# Fitting a minibinder to an archaeal DUF2203 protein

The surface this minibinder covered was mostly helical, with exposed alanine, valine, leucine and methionine side chains lying among polar and acidic ones. It belonged to an archaeal protein of the DUF2203 family.

Target sequence: MVGGDEAKPLGGRPMEPEAFTDNEDIISALPIKSHLVSLEAARFSLPTIKRLIPLLQSMQDQATALTEELNILMDGMLPEDPHIVEISDLLAKIVVEWQATNAAATASGAILSSIDPAIVEWYSVIDGRLALFCWNEGEADIEWFHWPEDGCLSRRPILEA

Starting binder, 73 residues: MSAEELLEKVVKALKEALGFMGGIMGGLLRLLMASNTPRSKKLAKRFKKQLPQFFESPEDVEVAKELIKELEQ

This is the structural model for those sequences.
């Protein structure tokens, strides 16, 4: 019997933030300038992230539309057409605004692995191992994690108490 | 390093730093290099402060500064 009856993915228990500094092996495995985020801290940051994601998505949609317009103008227009410069300037401003909004969304340590659809992750510790919390757009709260070698598609339930 | 080699390094670094928006910025930089007009050089000057700010690596910052100098010419 291969795998037998259906079985739920094994869950894992978050480590308390007071113990984060006791895990030098885990800390050394973090990407540079990343930090461990407790489940409580990640959940506290989520309402802000939920508010900012539509803004990031809208900026990406606007940038796409402006790029399409620019390509059309360049195909049929002289390079010195003032609309080309105006659209290019708007694109640059949108990228700067996007960067500022992205910085605000990730200030808690959140990683925006995807913006549309939104997939948000945080490094943490589950059962003494480096892990990532995973939140997908549309979910009410953070209820899943995965190991670094896996991905959010292979996520497992967070076990609380 | 040629201007084209600088562009490709910067575009690659932009995609790594900004994802989707890095692609948008990369396309804009390619357009500026191809245009080579007084208006495109003026736009490149506007990027002088912004483009290096997207990178954390000192190497990427220096390559970005070199690209801007090429685009201003």
């Amino acid at each position: 019997m291969v795998g037998g009856d259906e079985a739920k993915p094994l869950g894992g228990r978050p480590m308390e933030p007071e113990a984060f500094t006791d895990n030098e092996d885990i800390i050394s495995a973090l990407p540079i300038k990343s930090h461990l985020v407790s489940l409580e801290a990640a959940r506290f940051s989520l309402p802000t992230i939920k508010r900012l994601i539509p803004l990031l998505q809208s900026m990406q949609d606007q940038a796409t539309a402006l790029t399409e317009e620019l390509n059309i103008l360049m195909d049929g227009m002289l390079p010195e057409d003032p609309h080309i410069v105006e659209i290019s300037d708007l694109l640059a401003k949108i990228v700067v605004e996007w960067q500022a909004t992205n910085a605000a969304a990730t200030a808690s340590g959140a990683i925006l692995s995807s913006i549309d659809p939104a997939i948000v992750e945080w490094y943490s510790v589950i059962d003494g191992r480096l892990a990532l919390f995973c939140w997908n757009e549309g979910e009410a709260d953070i209820e899943w994690f995965h190991w670094p070698e896996d991905g959010c598609l292979s996520r497992r339930p967070i076990l609380e108490a | 390093m040629s201007a084209e080699e600088l562009l490709e390094k910067v575009v690659k670094a932009l995609k790594e730093a900004l994802g989707f928006m890095g692609g948008i910025m990369g396309g804009l930089l390619r357009l500026l290099m191809a245009s080579n007009t007084p208006r495109s050089k003026k736009l490149a000057k506007r990027f002088k402060k912004q483009l290096p700010q997207f990178f954390e690596s000192p190497e990427d910052v220096e390559v970005a500064k070199e690209l801007i100098k090429e685009l201003e010419q």

Every structure and outcome here was computed, and none was measured. Each candidate was made from the best design so far, the incumbent, and compared with it. Substitutions always refer to the binder.

## Candidate 1: A17S and F20P

A17, in helix 1, had no lasting contact, while F20, in helix 2, rested against target Q60. The pair was predicted to be unfavorable for binding. No reliable pose emerged. Proline may have disrupted helix 2, though the two effects were not separated.

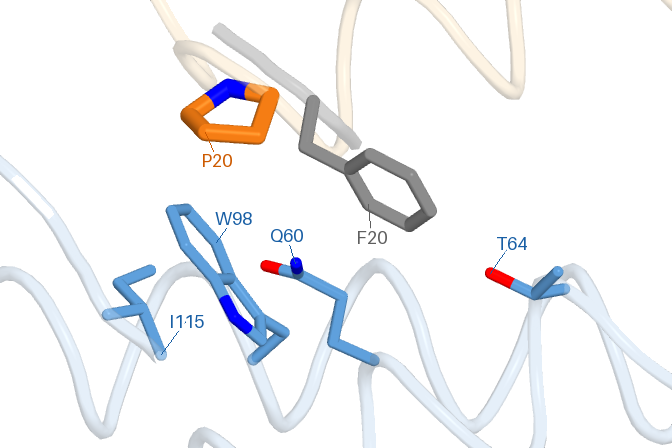
F20P, with the old side chain gray, the new one orange, and target Q60, T64, W98 and I115 blue. Each close-up shows one of several predicted models, with close polar atoms joined by dashes; the description keeps to bonds found in a majority of the models.

## Candidate 2: F54T

F54, in helix 3, lay against target V95 and Q99. As modelled, F54T made the binder hold its target about equally well. Threonine lost that packing, but a backbone hydrogen bond to Q99 perhaps compensated.

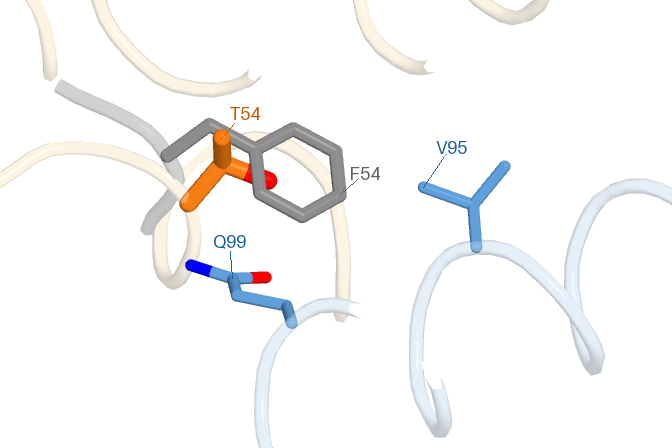
F54T beside target V95 and Q99.

## Candidate 3: F20H

Histidine replaced the phenylalanine that touched target Q60. F20H weakened predicted binding. The binder could no longer be placed with confidence, suggesting that a smaller, more polar ring suited this position poorly.

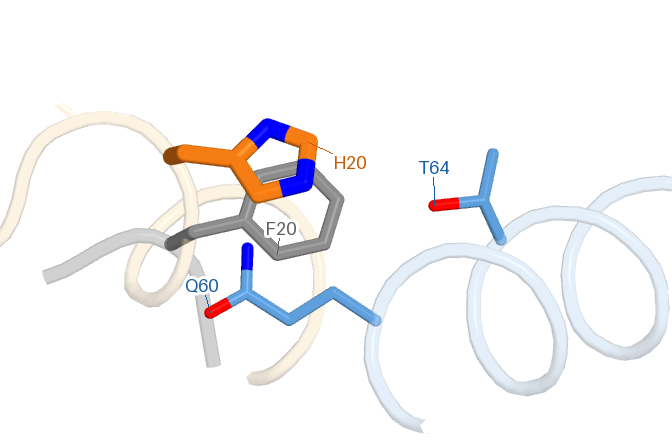
F20H near target Q60 and T64.

## Candidate 4: F47Y and Q50F

In helix 3, F47 leaned on target A92, while Q50 only grazed A92 and V96. Introduced together, the substitutions improved the computed affinity, and this candidate became the incumbent. Y47 hydrogen-bonded to target S88, and F50 covered A92. Either the new hydroxyl or the added hydrophobic surface could have helped.

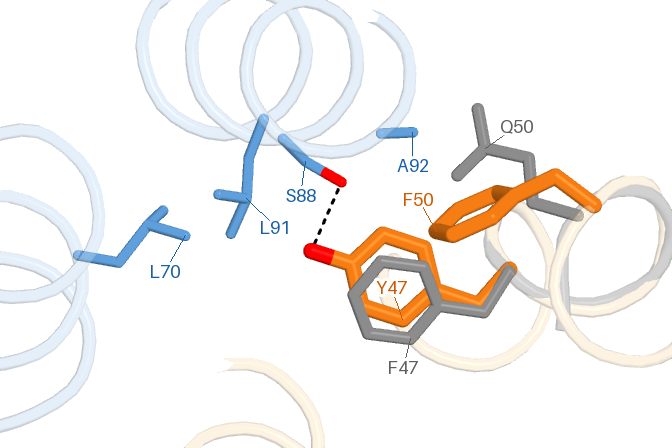
F47Y and Q50F with target L70, S88, L91 and A92, the old binder overlaid on the new pose.

## Candidate 5: L31S

L31, in helix 2, sat against target N71 and M74. In the prediction, L31S seemed to bind far more strongly than the incumbent, and it was carried forward.

Serine kept the M74 contact and hydrogen-bonded to N71, whose amide probably suited a small polar partner. Farther away, binder F20 moved from target Q60 onto S113, S114 and I115, so the benefit may not have been purely local.

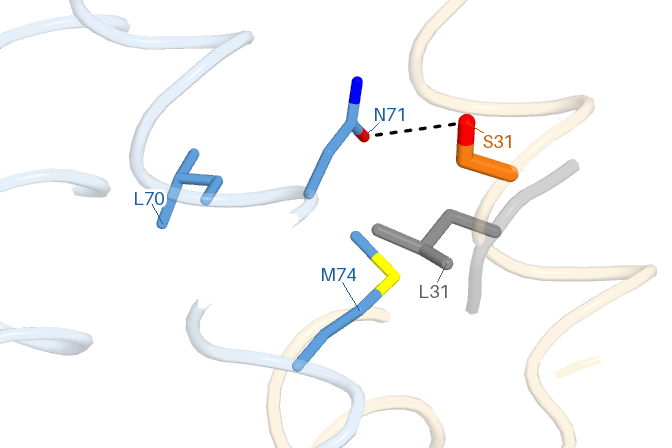
L31S among target L70, N71 and M74.

## Candidate 6: F20L and E56L

F20 now covered target S113, S114 and I115, and loop residue E56 formed a salt bridge with target K33. The variant's affinity was estimated to be far lower than the incumbent's. L20 fell back to target Q60, L56 scarcely reached K33, and the pose shifted, breaking binder S31's hydrogen bond. Losing the ring, the charge or both could have been responsible.

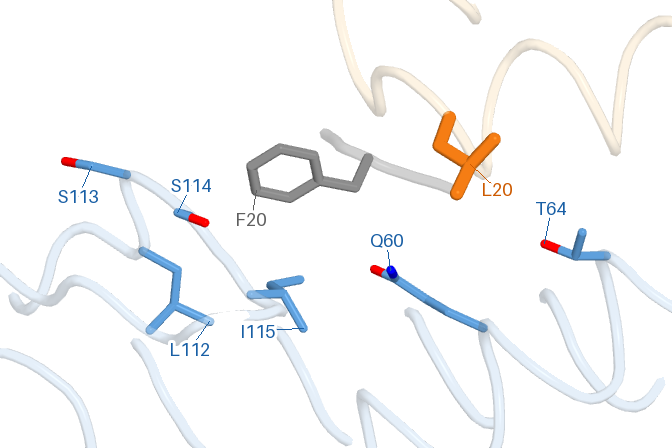
F20L with target Q60, T64 and L112 through I115.

## Candidate 7: I24V

I24, in helix 2, spanned target A63 and T67. I24V was computed to be unfavorable for binding. Valine, one carbon shorter, reached only A63, and binder F20 slipped back to target Q60. Isoleucine's shape may have helped seat the whole helix.

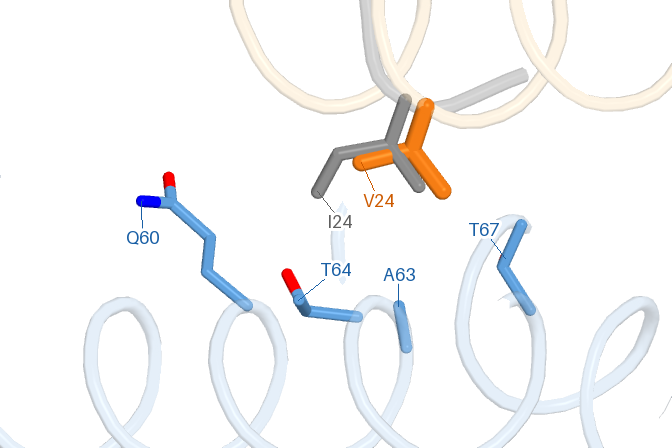
I24V facing target Q60, A63, T64 and T67.

## Candidate 8: M21F and F54L

M21, in helix 2, nestled among target Q60, A63, V95 and W98, while F54 touched V95, V96 and Q99. The pair was predicted to make the design bind far worse. F21 added target M59, L54 kept only Q99, and binder S35, T37 and R39 lost contacts with target M74. A rigid ring replacing flexible methionine may have tilted the binder.

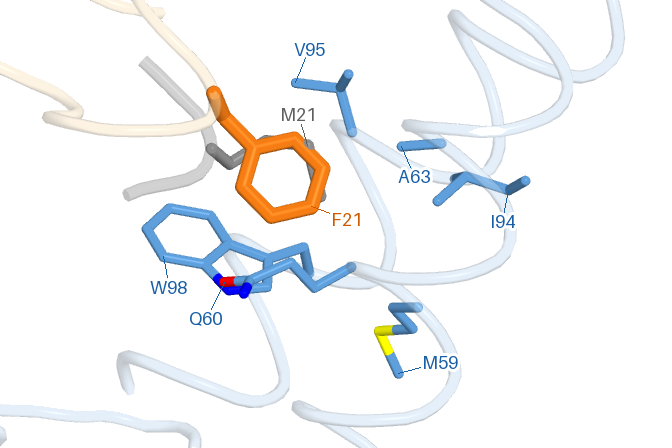
M21F among target M59, Q60, A63, I94, V95 and W98.

## Candidate 9: L18A and F20L

L18, in helix 1, met target V95 and Q99, and F20 lay across S113, S114 and I115. The substitutions greatly weakened modelled binding. No dependable pose remained, plausibly because shrinking both side chains removed too much hydrophobic surface.

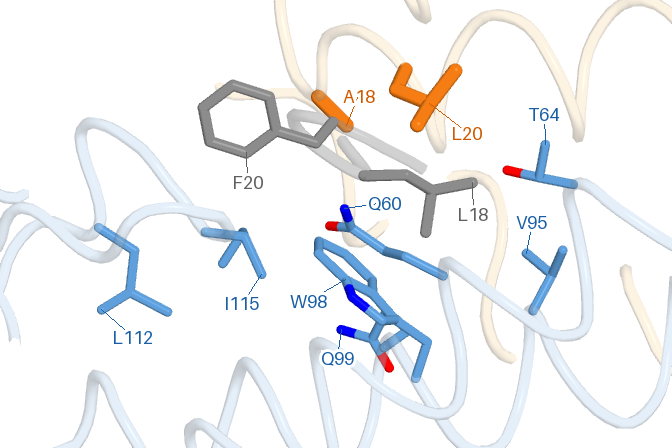
L18A and F20L near target Q60, V95, W98, Q99 and I115.

## Candidate 10: S35K and Y47F

S35, in helix 2, touched target M74 and hydrogen-bonded to D75, while Y47 by now only brushed L70, S88 and L91. Together, the substitutions gave an improved predicted affinity, making this the new incumbent.

K35 formed a salt bridge with target D75, hydrogen-bonded to the N71 backbone and lay along N71 and M74. Binder L18 and F20 also gained target W98. The restored F47 had no consistent partner, so lysine's reach and charge seemed the likelier cause, although S35K was never tested alone.

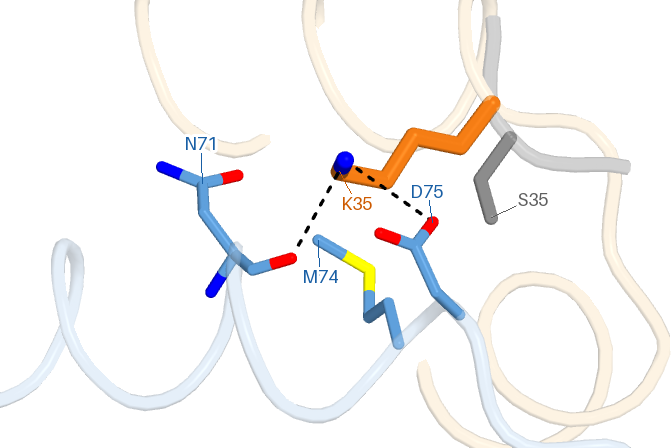
S35K beside target N71, M74 and D75.

## Candidate 11: I24M and R39L

I24 touched target Q60, A63 and T67. R39, in helix 3, reached along a target loop, hydrogen-bonding to the L73 and L78 backbones and pairing with D81's charge. The variant was expected to bind less strongly than the incumbent. M24 traded Q60 for T64. L39 still packed against the loop but lacked arginine's polar bonds, a plausible source of the loss.

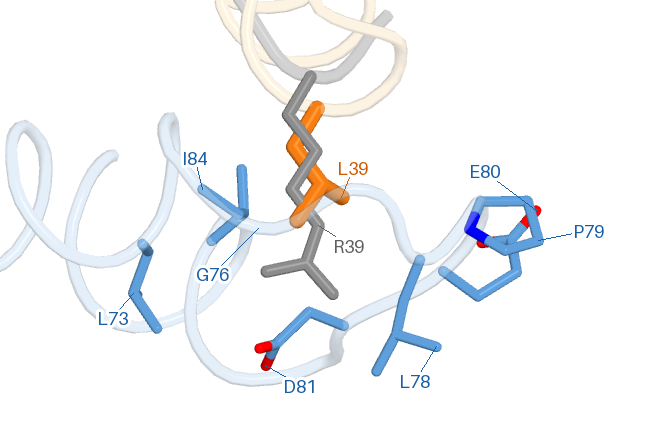
R39L with target L73, G76, L78 through D81, and I84.

## Candidate 12: M21L and I24V

M21 contacted target A63, V95 and W98, and I24 contacted Q60, A63 and T67. Estimated affinity was lower than the incumbent's. L21 kept V95 and W98, V24 kept T67, and neither reached A63. Since I24V had already fared worse alone, leucine's share of the loss remained unclear.

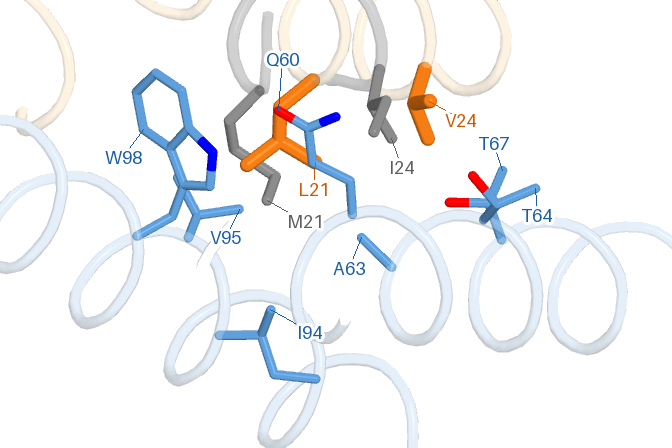
M21L and I24V facing target Q60, A63, T67, V95 and W98.

## Candidate 13: F54L

F54 rested on target V95, V96 and Q99. F54L was predicted to be roughly neutral for binding. Leucine retained only V95, so the ring appeared dispensable, as it had with threonine. That pointed to M21F as the problem in candidate 8, albeit on a different incumbent.

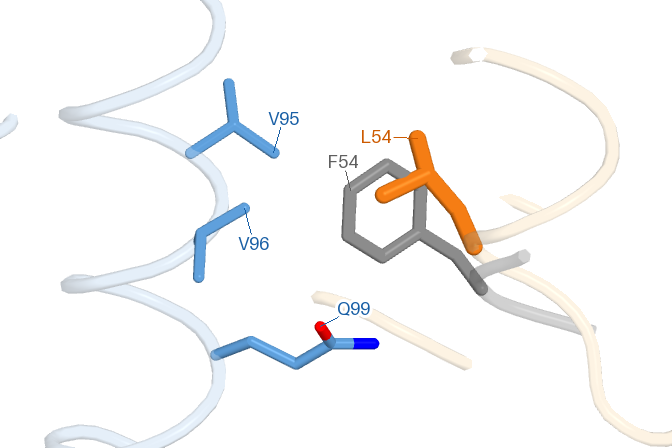
F54L beside target V95, V96 and Q99.

## Candidate 14: R46E and F50Y

In helix 3, R46 touched target V85, hydrogen-bonded to S88 and formed a salt bridge with D89, while F50 covered A92 and V95. As modelled, the pair made the design bind worse. E46 kept V85 but put a negative charge near D89, and Y50 lost V95. Repulsion probably contributed, though tyrosine may have too.

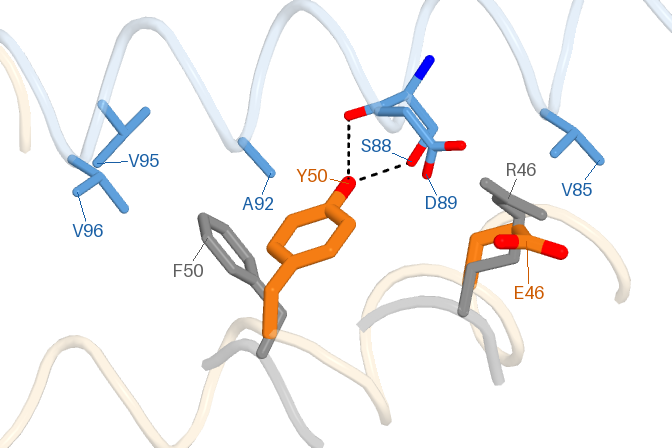
R46E and F50Y with target V85, S88, D89, A92 and V95.

## Candidate 15: L28T

L28, in helix 2, pressed against target T67 and L70. L28T sharply weakened predicted binding. Threonine only skimmed T67, and binder L18 and F20 lost target W98. The shorter, more polar side chain probably left a hydrophobic gap.

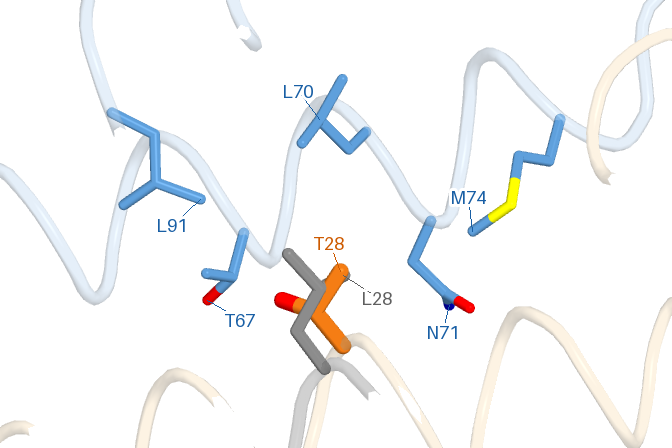
L28T among target T67, L70, N71, M74 and L91.

## Candidate 16: K35L and R39K

K35 and R39 formed salt bridges with target D75 and D81 respectively, and both bonded to the target's backbone. With these substitutions, computed affinity was severely compromised. L35 kept only target M74, and K39 made glancing contact with P79. Positive charge alone apparently could not reproduce the bonds of arginine's branched tip, though either substitution could have driven the loss.

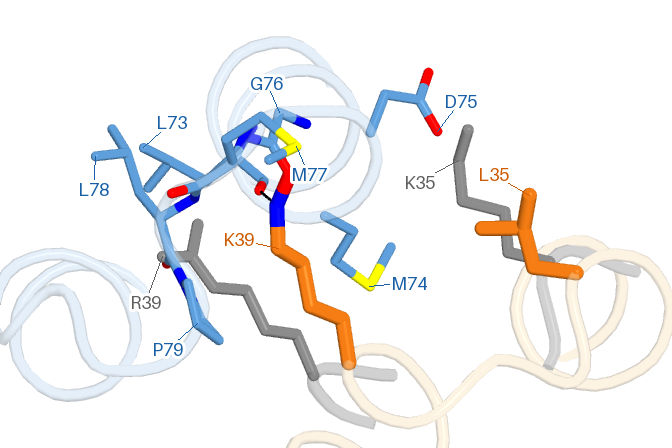
K35L and R39K along target L73 through P79.

## Candidate 17: M25E and L28A

In helix 2, M25 lay on target L91 and V95, and L28 on T67 and L70. The modelled variant seemed to bind far less strongly than the incumbent. It found no convincing pose, probably because it put a charge against a hydrophobic patch while removing packing nearby.

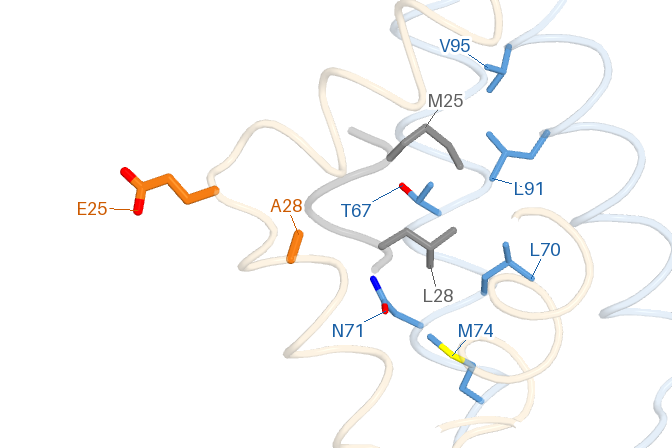
M25E and L28A overlaid on the earlier pose, with target T67, L70, L91 and V95.

## Candidate 18: M25H and K35I

M25 covered target L91 and V95, while K35 engaged N71, M74 and D75. Affinity was estimated to be far below the incumbent's. The binder shifted, with H25 touching target V95 and W98 and hydrogen-bonding to Q99, and I35 landing on I84 and V85. These new contacts apparently did not repay the lost ones.

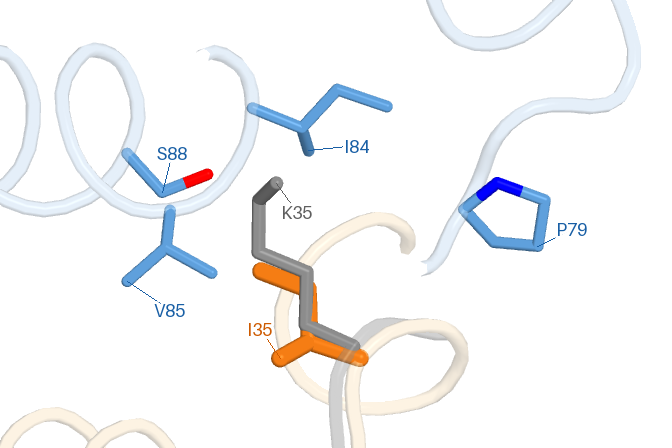
K35I with target P79, I84, V85 and S88, the old binder overlaid on the new pose.

## Candidate 19: P38E

P38, at the start of helix 3, touched target P79. P38E was computed to be about neutral for binding, so the incumbent stayed. Glutamate kept that contact, suggesting that proline's ring was not essential.

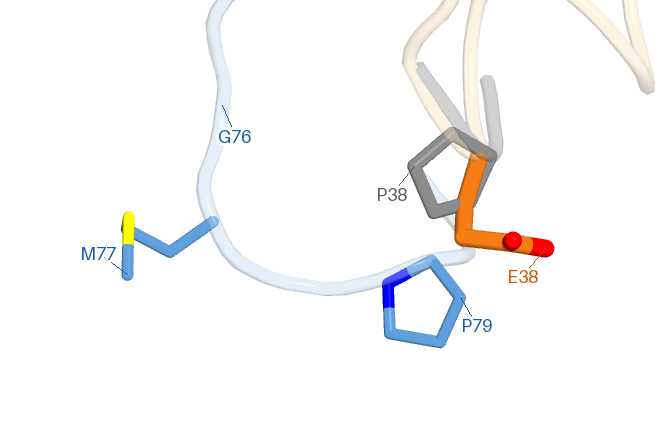
P38E near target G76, M77 and P79.

## What this target wants

The best design was candidate 10, which carried L31S, S35K and Q50F. It had a confidently modelled interface and was predicted to bind far better than the start.

Final sequence: MSAEELLEKVVKALKEALGFMGGIMGGLLRSLMAKNTPRSKKLAKRFKKFLPQFFESPEDVEVAKELIKELEQ

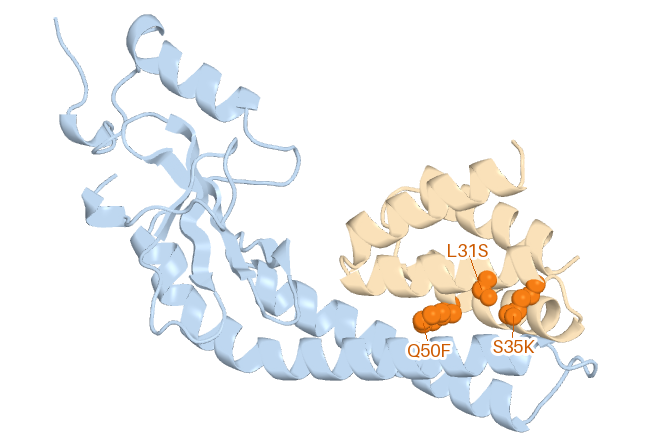
The final complex, target pale blue and binder pale orange, with side chains that differ from the start as orange spheres.

The predictions favored a closely fitted hydrophobic face on binder helix 2. Aromatic F20 met target W98 and L112 through I115, flexible M21 and M25 gathered around target V95, and I24 and L28 between them covered target A63, T67 and L70.

Toward the target's loop, they favored polar partners: a small hydrogen-bonding residue at binder position 31 for target N71, lysine at 35 for D75, and arginines at 39 for D81 and the loop backbone and at 46 for D89. Binder F50 added packing over target A92 and V95. The evidence for positions 21, 25, 35, 39, 46 and 50 came only from paired substitutions.

Binder positions 38 and 54 tolerated the single substitutions tried. Elsewhere, the predictions argued against shrinking, enlarging or adding polarity to the hydrophobic face from position 20 to 28, and against removing or reversing the positive charges opposite the target's aspartates.